Designing a minibinder against DNA polymerase V

The target, from DNA polymerase V of Enterobacteriaceae, has this sequence: MLRYDDKISAFNRSITREPSGRKIVRTSAFVRNLAALNHDMSPDEANRWIRLNARTFRDASTEEGDDKLWFQFNPNGGL

The starting design is an 80-residue minibinder: SRREDRRAIQNMMNLLNQLEQVAIRFGNREALEAVRRLKRIINRLGDRAVDYIEEIADEMEEVMDVFERMVAEAEAAAAQ

Predicted complex (target, then binder):
């Protein structure tokens, strides 16, 4: 319970916004914020967590590697 | 952990319920069928769903792909 809440907190701290207003998360920022809460996740483990737990965030990386760029897609519209 | 994975599946099902209503509002049969198919799979697996979490996540990615196309098509139509 507590450790799961820490992961959510780290993820939320990692959210930034594009000028368009769309929310984004960089894997390396999430890993850094996890480490600040004493959670040492590898980039691959962090990406797995995002894939399983932040389902509206989509991997939009154009580069290979584990430091992904995740964009939030809002299926409800929200214009 | 297995407890975290069970929670992830519950959150996916909650999102699928929301997406079902979105597909209904758009009138998009492909999106609606994609959601309902995955809901049936998860319901059929029941307590065993956590054992297939990676496969369920793959299926969820496909559902989200359908919804991205649906929204993109609607946005393109609105821009014309």
């Amino acid at each position: 319970m507590l450790r799961y809440d820490d992961k959510i907190s780290a993820f939320n701290r990692s959210i930034t916004r594009e000028p368009s207003g769309r929310k984004i998360v960089r894997t390396s920022a999430f890993v850094r914020n996890l480490a600040a809460l004493n959670h040492d996740m590898s980039p691959d483990e962090a990406n797995r967590w995002i894939r399983l737990n932040a389902r509206t965030f989509r991997d939009a990386s154009t580069e290979e590697g584990d430091d992904k760029l995740w964009f939030q897609f809002n299926p409800n519209g929200g214009l | 952990s297995r407890r975290e994975d069970r929670r992830a599946i519950q959150n996916m099902m909650n999102l699928l319920n929301q997406l079902e209503q979105v597909a209904i509002r758009f009138g998009n049969r492909e999106a609606l069928e994609a959601v309902r198919r995955l809901k049936r799979i998860i319901n059929r697996l029941g307590d065993r769903a956590v054992d297939y979490i990676e496969e369920i996540a793959d299926e969820m990615e496909e559902v989200m792909d359908v919804f991205e196309r649906m929204v993109a098509e609607a946005e393109a139509a609105a821009a014309q």

The site on the target combines helical residues (Tyr4, Lys7, Arg48, Arg51, Leu52, Asn53), a strand residue (Arg58) and loop residues (Arg55, Thr56, and Phe73 through Gly78). The binder meets it with its first and third helices.

All structures and changes in binding here come from computation, not experiment. Each round mutates the working design, the best so far, and is compared with it.

1. Q: What happens when the binder takes Leu15 to Asn and Met60 to Leu?

A: The design ranks lower, and both mutations are dropped. Leu15, in the first helix, lies against the target's Arg55 and Thr56, which the polar Asn only grazes. Met60, in the third, also rests on Arg55, while Leu finds no lasting contact. The binder's Met12 leaves that arginine too. Thinner packing around Arg55 may be the cost, though neither mutation is tested alone.

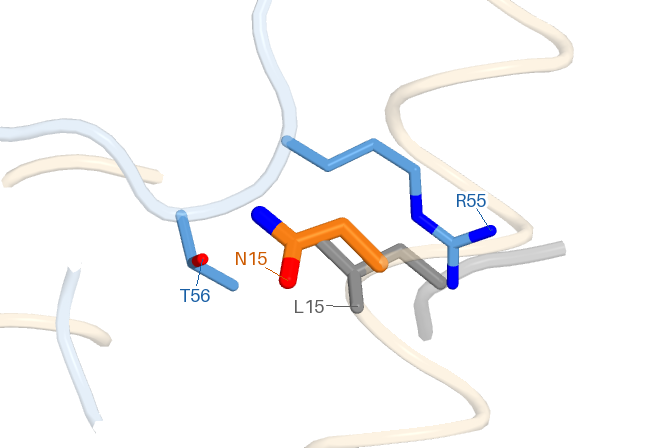
Leu15 to Asn beside Arg55 and Thr56, with the old side chain in gray, the new one in orange and target residues in blue. Here and below, any dashes link polar atoms that lie close in one sampled model; the text follows the consensus of the predictions, so the two can differ.

2. Q: How does Asp5 to Glu, in the first helix, fare?

A: The ranking is about the same, so Asp5 stays. Aspartate only brushes the target's Arg48 and Leu52, whereas the longer glutamate forms a salt bridge with Arg48. A new ion pair need not bring a gain, perhaps because water competes for both charges.

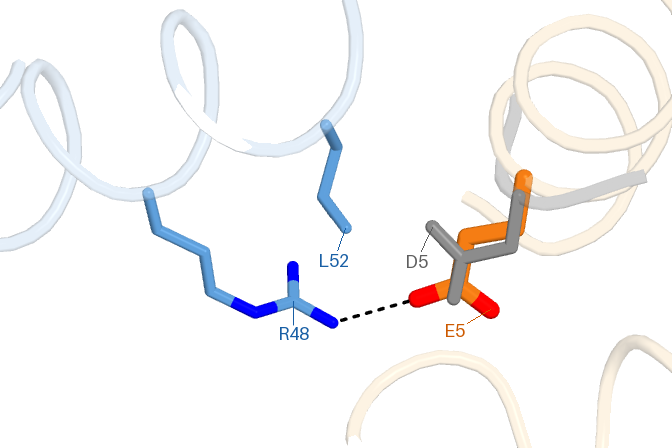
Asp5 to Glu, with the target's Arg48 and Leu52.

3. Q: What about Ala57 to Val with Glu68 to Arg, both in the third helix?

A: The predicted effect is strongly negative, and the pair is discarded. Ala57 sits just at the surface of the target's Arg51, Leu52 and Arg55, while Glu68 lies against Phe73 and Arg58 and pairs with the latter's charge. The variant cannot be placed reliably on the target. Crowding at 57 and repulsion from Arg58 are both plausible causes.

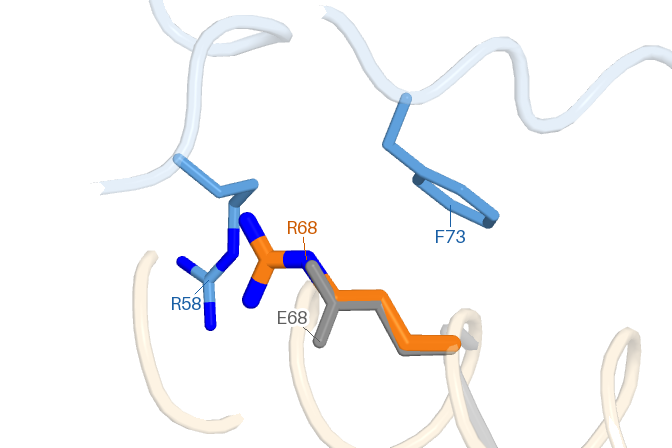
Glu68 to Arg near the target's Arg58 and Phe73, with the variant overlaid on the earlier design's pose.

4. Q: Where do Asp5 to Thr and Glu68 to Met take the design?

A: It ranks far lower, and neither is kept. Thr5 gives up aspartate's faint contacts. Met68 still lies against the target's Arg58 and Phe73 but cannot form a salt bridge, and the binder's Ala8 and Met12 come away from the target's Leu52. The missing charge is a suspect, though Thr5 may share the blame.

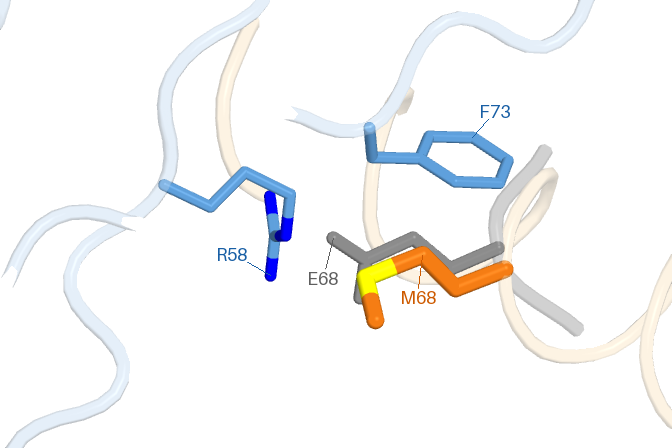
Glu68 to Met, with the target's Arg58 and Phe73.

5. Q: What does Glu68 to Ala do on its own?

A: It is predicted to weaken binding, so Glu68 remains. Alanine still touches the target's Arg58, but the salt bridge and the contact with Phe73 are gone. Glutamate appears to serve twice here, packing with its carbon chain and pairing with its charged tip.

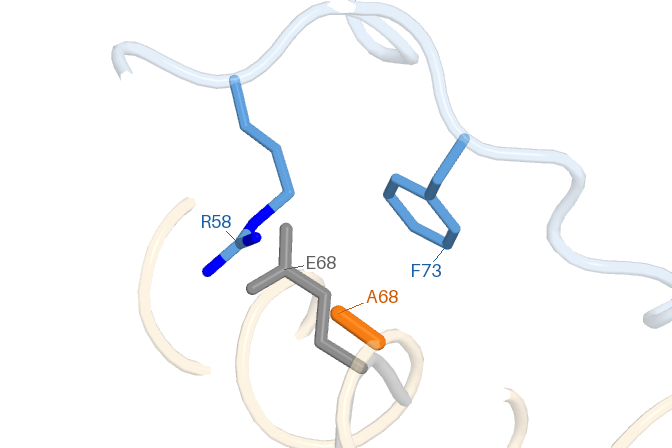
Glu68 to Ala, with the target's Arg58 and Phe73.

6. Q: How do Ala57 to Ile and Asp65 to Lys fare together?

A: The design ranks much lower and is set aside. No dependable bound structure emerges. Isoleucine adds bulk where alanine already skims the target, and lysine puts a positive charge where Asp65, in the third helix, pairs with the target's Arg58. Either could disrupt the fit.

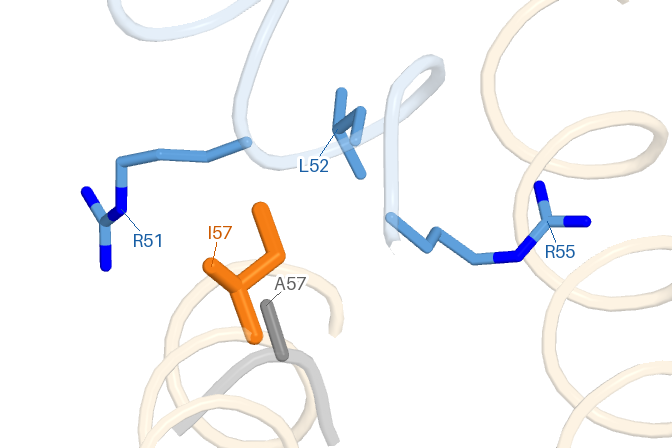
Ala57 to Ile, with the target's Arg51, Leu52 and Arg55.

7. Q: What follows from Arg7 to Tyr, in the first helix?

A: The predicted effect is roughly neutral, and the working design is unchanged. Arg7 rests on the target's Tyr4, while the new ring makes no consistent contact. The arginine's packing therefore seems to contribute little.

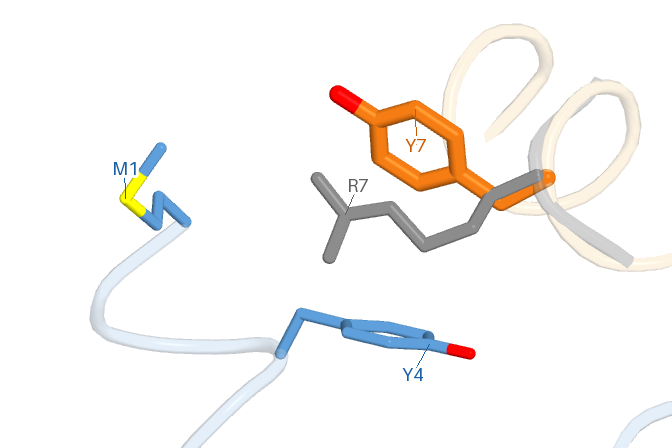
Arg7 to Tyr, with the target's Met1 and Tyr4.

8. Q: And Arg3 to Tyr, one turn earlier?

A: The ranking hardly moves, so Arg3 stays. Arginine only grazes the target's Met1, and tyrosine settles on nothing. The binder's Glu61 also stops packing against the target's Arg51, at no evident cost. Position 3 appears peripheral.

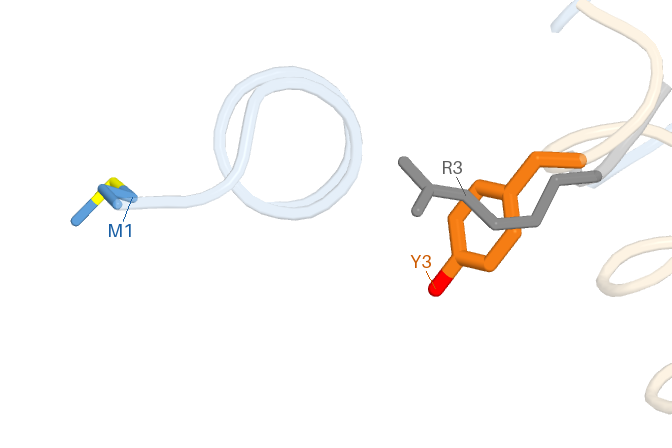
Arg3 to Tyr, with the target's Met1.

9. Q: What if Arg7 to Tyr is combined with Glu61 to Asp?

A: The design ranks higher, and both mutations enter the working design. Tyr7 now rests on the target's Tyr4, as arginine did. In the third helix, Glu61 packs and forms a salt bridge with the target's Arg51, and has a backbone hydrogen bond to Arg58. Asp61 makes salt bridges with Arg51, Arg55 and Arg58 together. Since Tyr7 alone changes little, aspartate is the likely source of the gain, its shorter chain apparently centering the charge among the arginines.

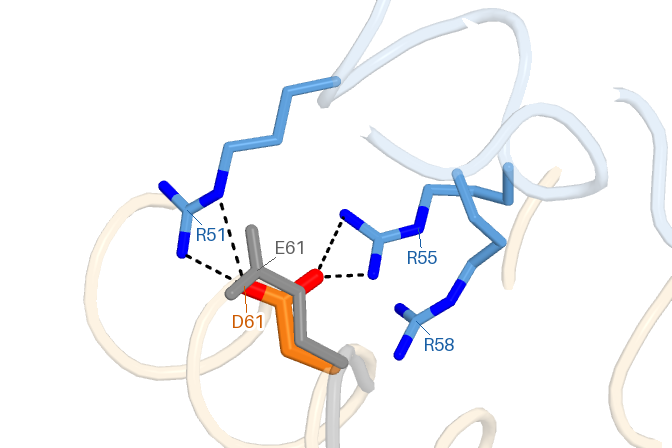
Glu61 to Asp, with the target's Arg51, Arg55 and Arg58.

10. Q: How does the design respond to Asp61 to Val?

A: The predicted effect is negative, and Asp61 is retained. Valine loses the salt bridges to the target's Arg51, Arg55 and Arg58, and makes only glancing contact with the last. The binder's Glu68 also stops packing on Arg58. This supports the idea that charge matters at 61, beyond compact size.

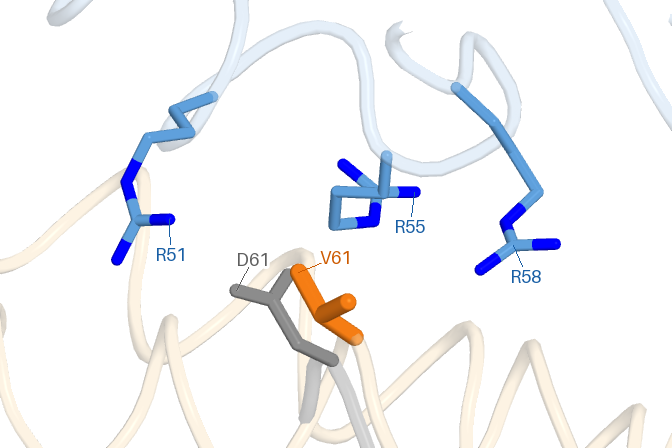
Asp61 to Val, with the target's Arg51, Arg55 and Arg58.

11. Q: What comes of Val22 to Ile, in the first helix?

A: It is predicted to strengthen binding and is carried forward. Both side chains sit against Pro75 and Asn76 in the target's loop. The new contacts appear elsewhere: the binder's Val71 reaches the target's Gly77, and the binder's Glu75 hydrogen bonds to the backbone of Gly78. Isoleucine's extra carbon may seat the loop more snugly against the binder.

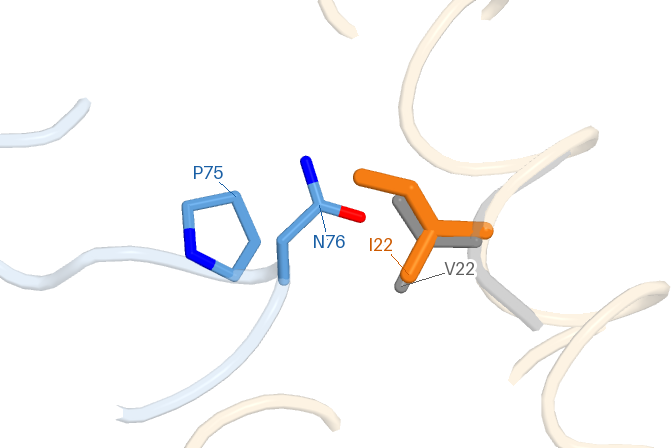
Val22 to Ile, with the target's Pro75 and Asn76.

12. Q: What is the effect of Ala57 to Val with Val71 to Trp?

A: The design ranks far lower, so both are left behind. Val57 presses on the target's Arg51 and Leu52, which alanine only skims. Trp71, in the third helix, keeps valine's contacts with the target's Phe73 and Pro75 but loses Gly77. In the first helix, Tyr7, Met12 and Leu19 lose the target's Met1, Leu52 and Pro75, respectively. Added bulk at either position may be prying that helix away.

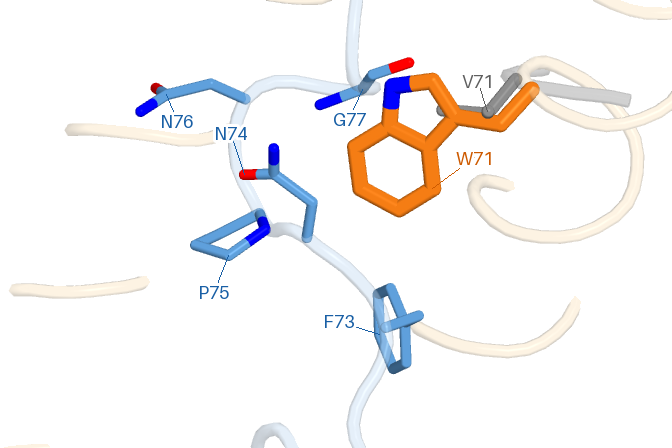
Val71 to Trp, with the target's loop from Phe73 to Gly77.

13. Q: How does Phe26 to Leu, in the first helix, turn out?

A: It ranks lower, and Phe26 stays. The ring lightly touches the target's Pro75 and Asn76, while leucine has no stable contact. The binder's Tyr7 also leaves the target's Met1. Such small changes do not clearly explain the result.

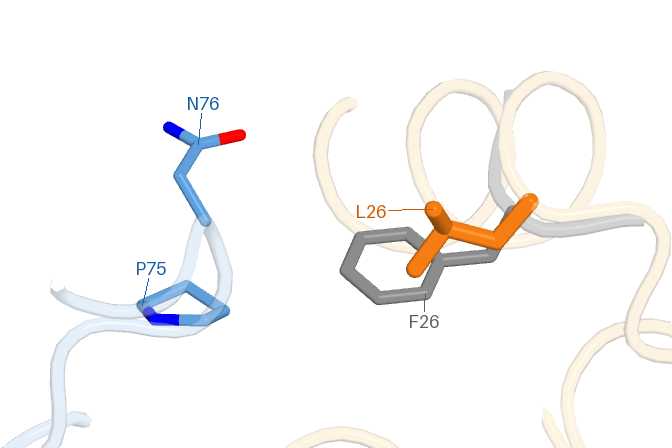
Phe26 to Leu, with the target's Pro75 and Asn76.

14. Q: What does Met12 to Leu do in the first helix?

A: It is predicted to weaken binding sharply and is rejected. Methionine lies against the target's Leu52 and Arg55, and leucine holds neither. Although the binder's Phe26 picks up the target's Leu79, its Val71 and Glu75 lose their contacts with the target's Pro75, Gly77 and Gly78. Branched leucine may fit poorly here, with no charge to engage the arginine instead.

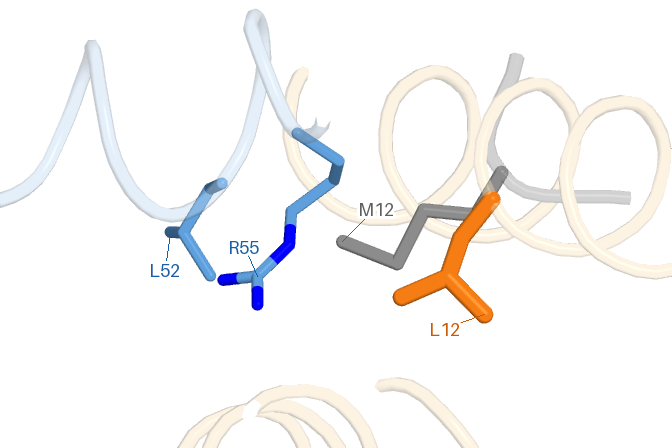
Met12 to Leu, with the target's Leu52 and Arg55.

15. Q: And Met12 to Asp?

A: The predicted effect is positive, and this becomes the working design. Aspartate gives up the target's Leu52, as does the binder's Ala8, but it stays against Arg55 and adds a salt bridge to it. The binder's Met64 also gains the target's Thr56. Taken with the leucine result, this suggests that engaging Arg55 matters more here than being hydrophobic.

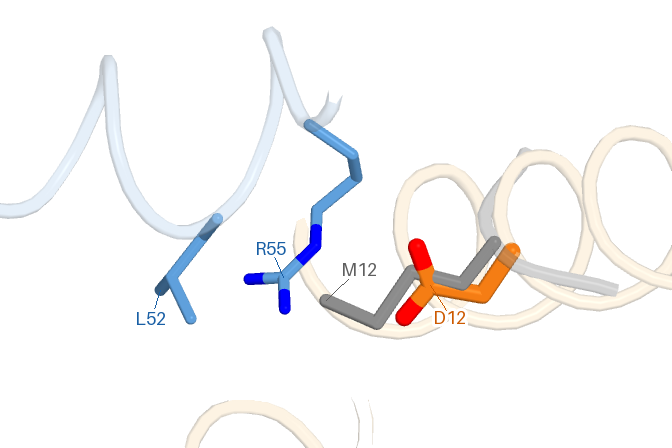
Met12 to Asp, with the target's Leu52 and Arg55.

16. Q: What happens with Ala57 to Trp and Met64 to Tyr?

A: The design ranks far lower, and neither mutation is adopted. Ala57 has a backbone hydrogen bond to the target's Arg55, and Met64, further along the third helix, nestles against Thr56, Arg58 and Phe73. With both rings in place, the binding mode is too uncertain to read. Either may be too large for its space.

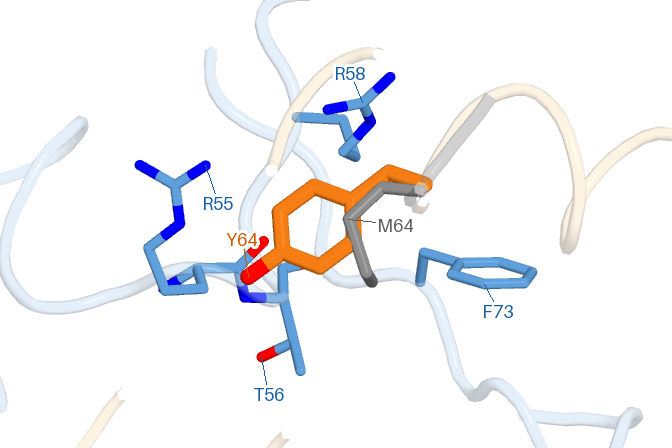
Met64 to Tyr near the target's Arg55, Thr56, Arg58 and Phe73, with the variant overlaid on the earlier design's pose.

The best design comes from round 15 and combines Arg7 to Tyr, Met12 to Asp, Val22 to Ile and Glu61 to Asp. It ranks far higher than the start, and its interface is predicted with confidence.

Its sequence is: SRREDRYAIQNDMNLLNQLEQIAIRFGNREALEAVRRLKRIINRLGDRAVDYIEEIADEMDEVMDVFERMVAEAEAAAAQ

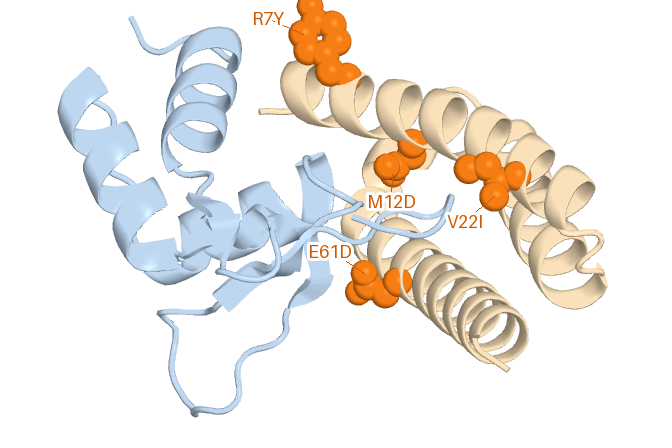
The final complex, with the target in pale blue, the binder in pale orange and side chains that differ from the start as orange spheres.

So what does this target want? The predictions favor acidic side chains facing its arginines. The binder's Asp61 sits among the target's Arg51, Arg55 and Arg58, Asp12 pairs with Arg55, and Glu68 with Arg58. The binder's Glu54, Asp58 and Asp65 extend that network, though none is tested alone.

They also favor moderately sized nonpolar packing: the binder's Leu15 and Met60 on the target's Arg55, Met64 on Phe73, and Ile22 and Val71 against the loop around Pro75, with Phe26 kept alongside. Binder positions 3 and 7 tolerate tyrosine, and position 5 takes either acid.

The predictions argue against leucine at 12 or 26, removing the acid at 61 or 68, and probably positive charge facing Arg58. Alanine looks safest at 57: every design with something larger there ranks far lower, although each also carries a second mutation.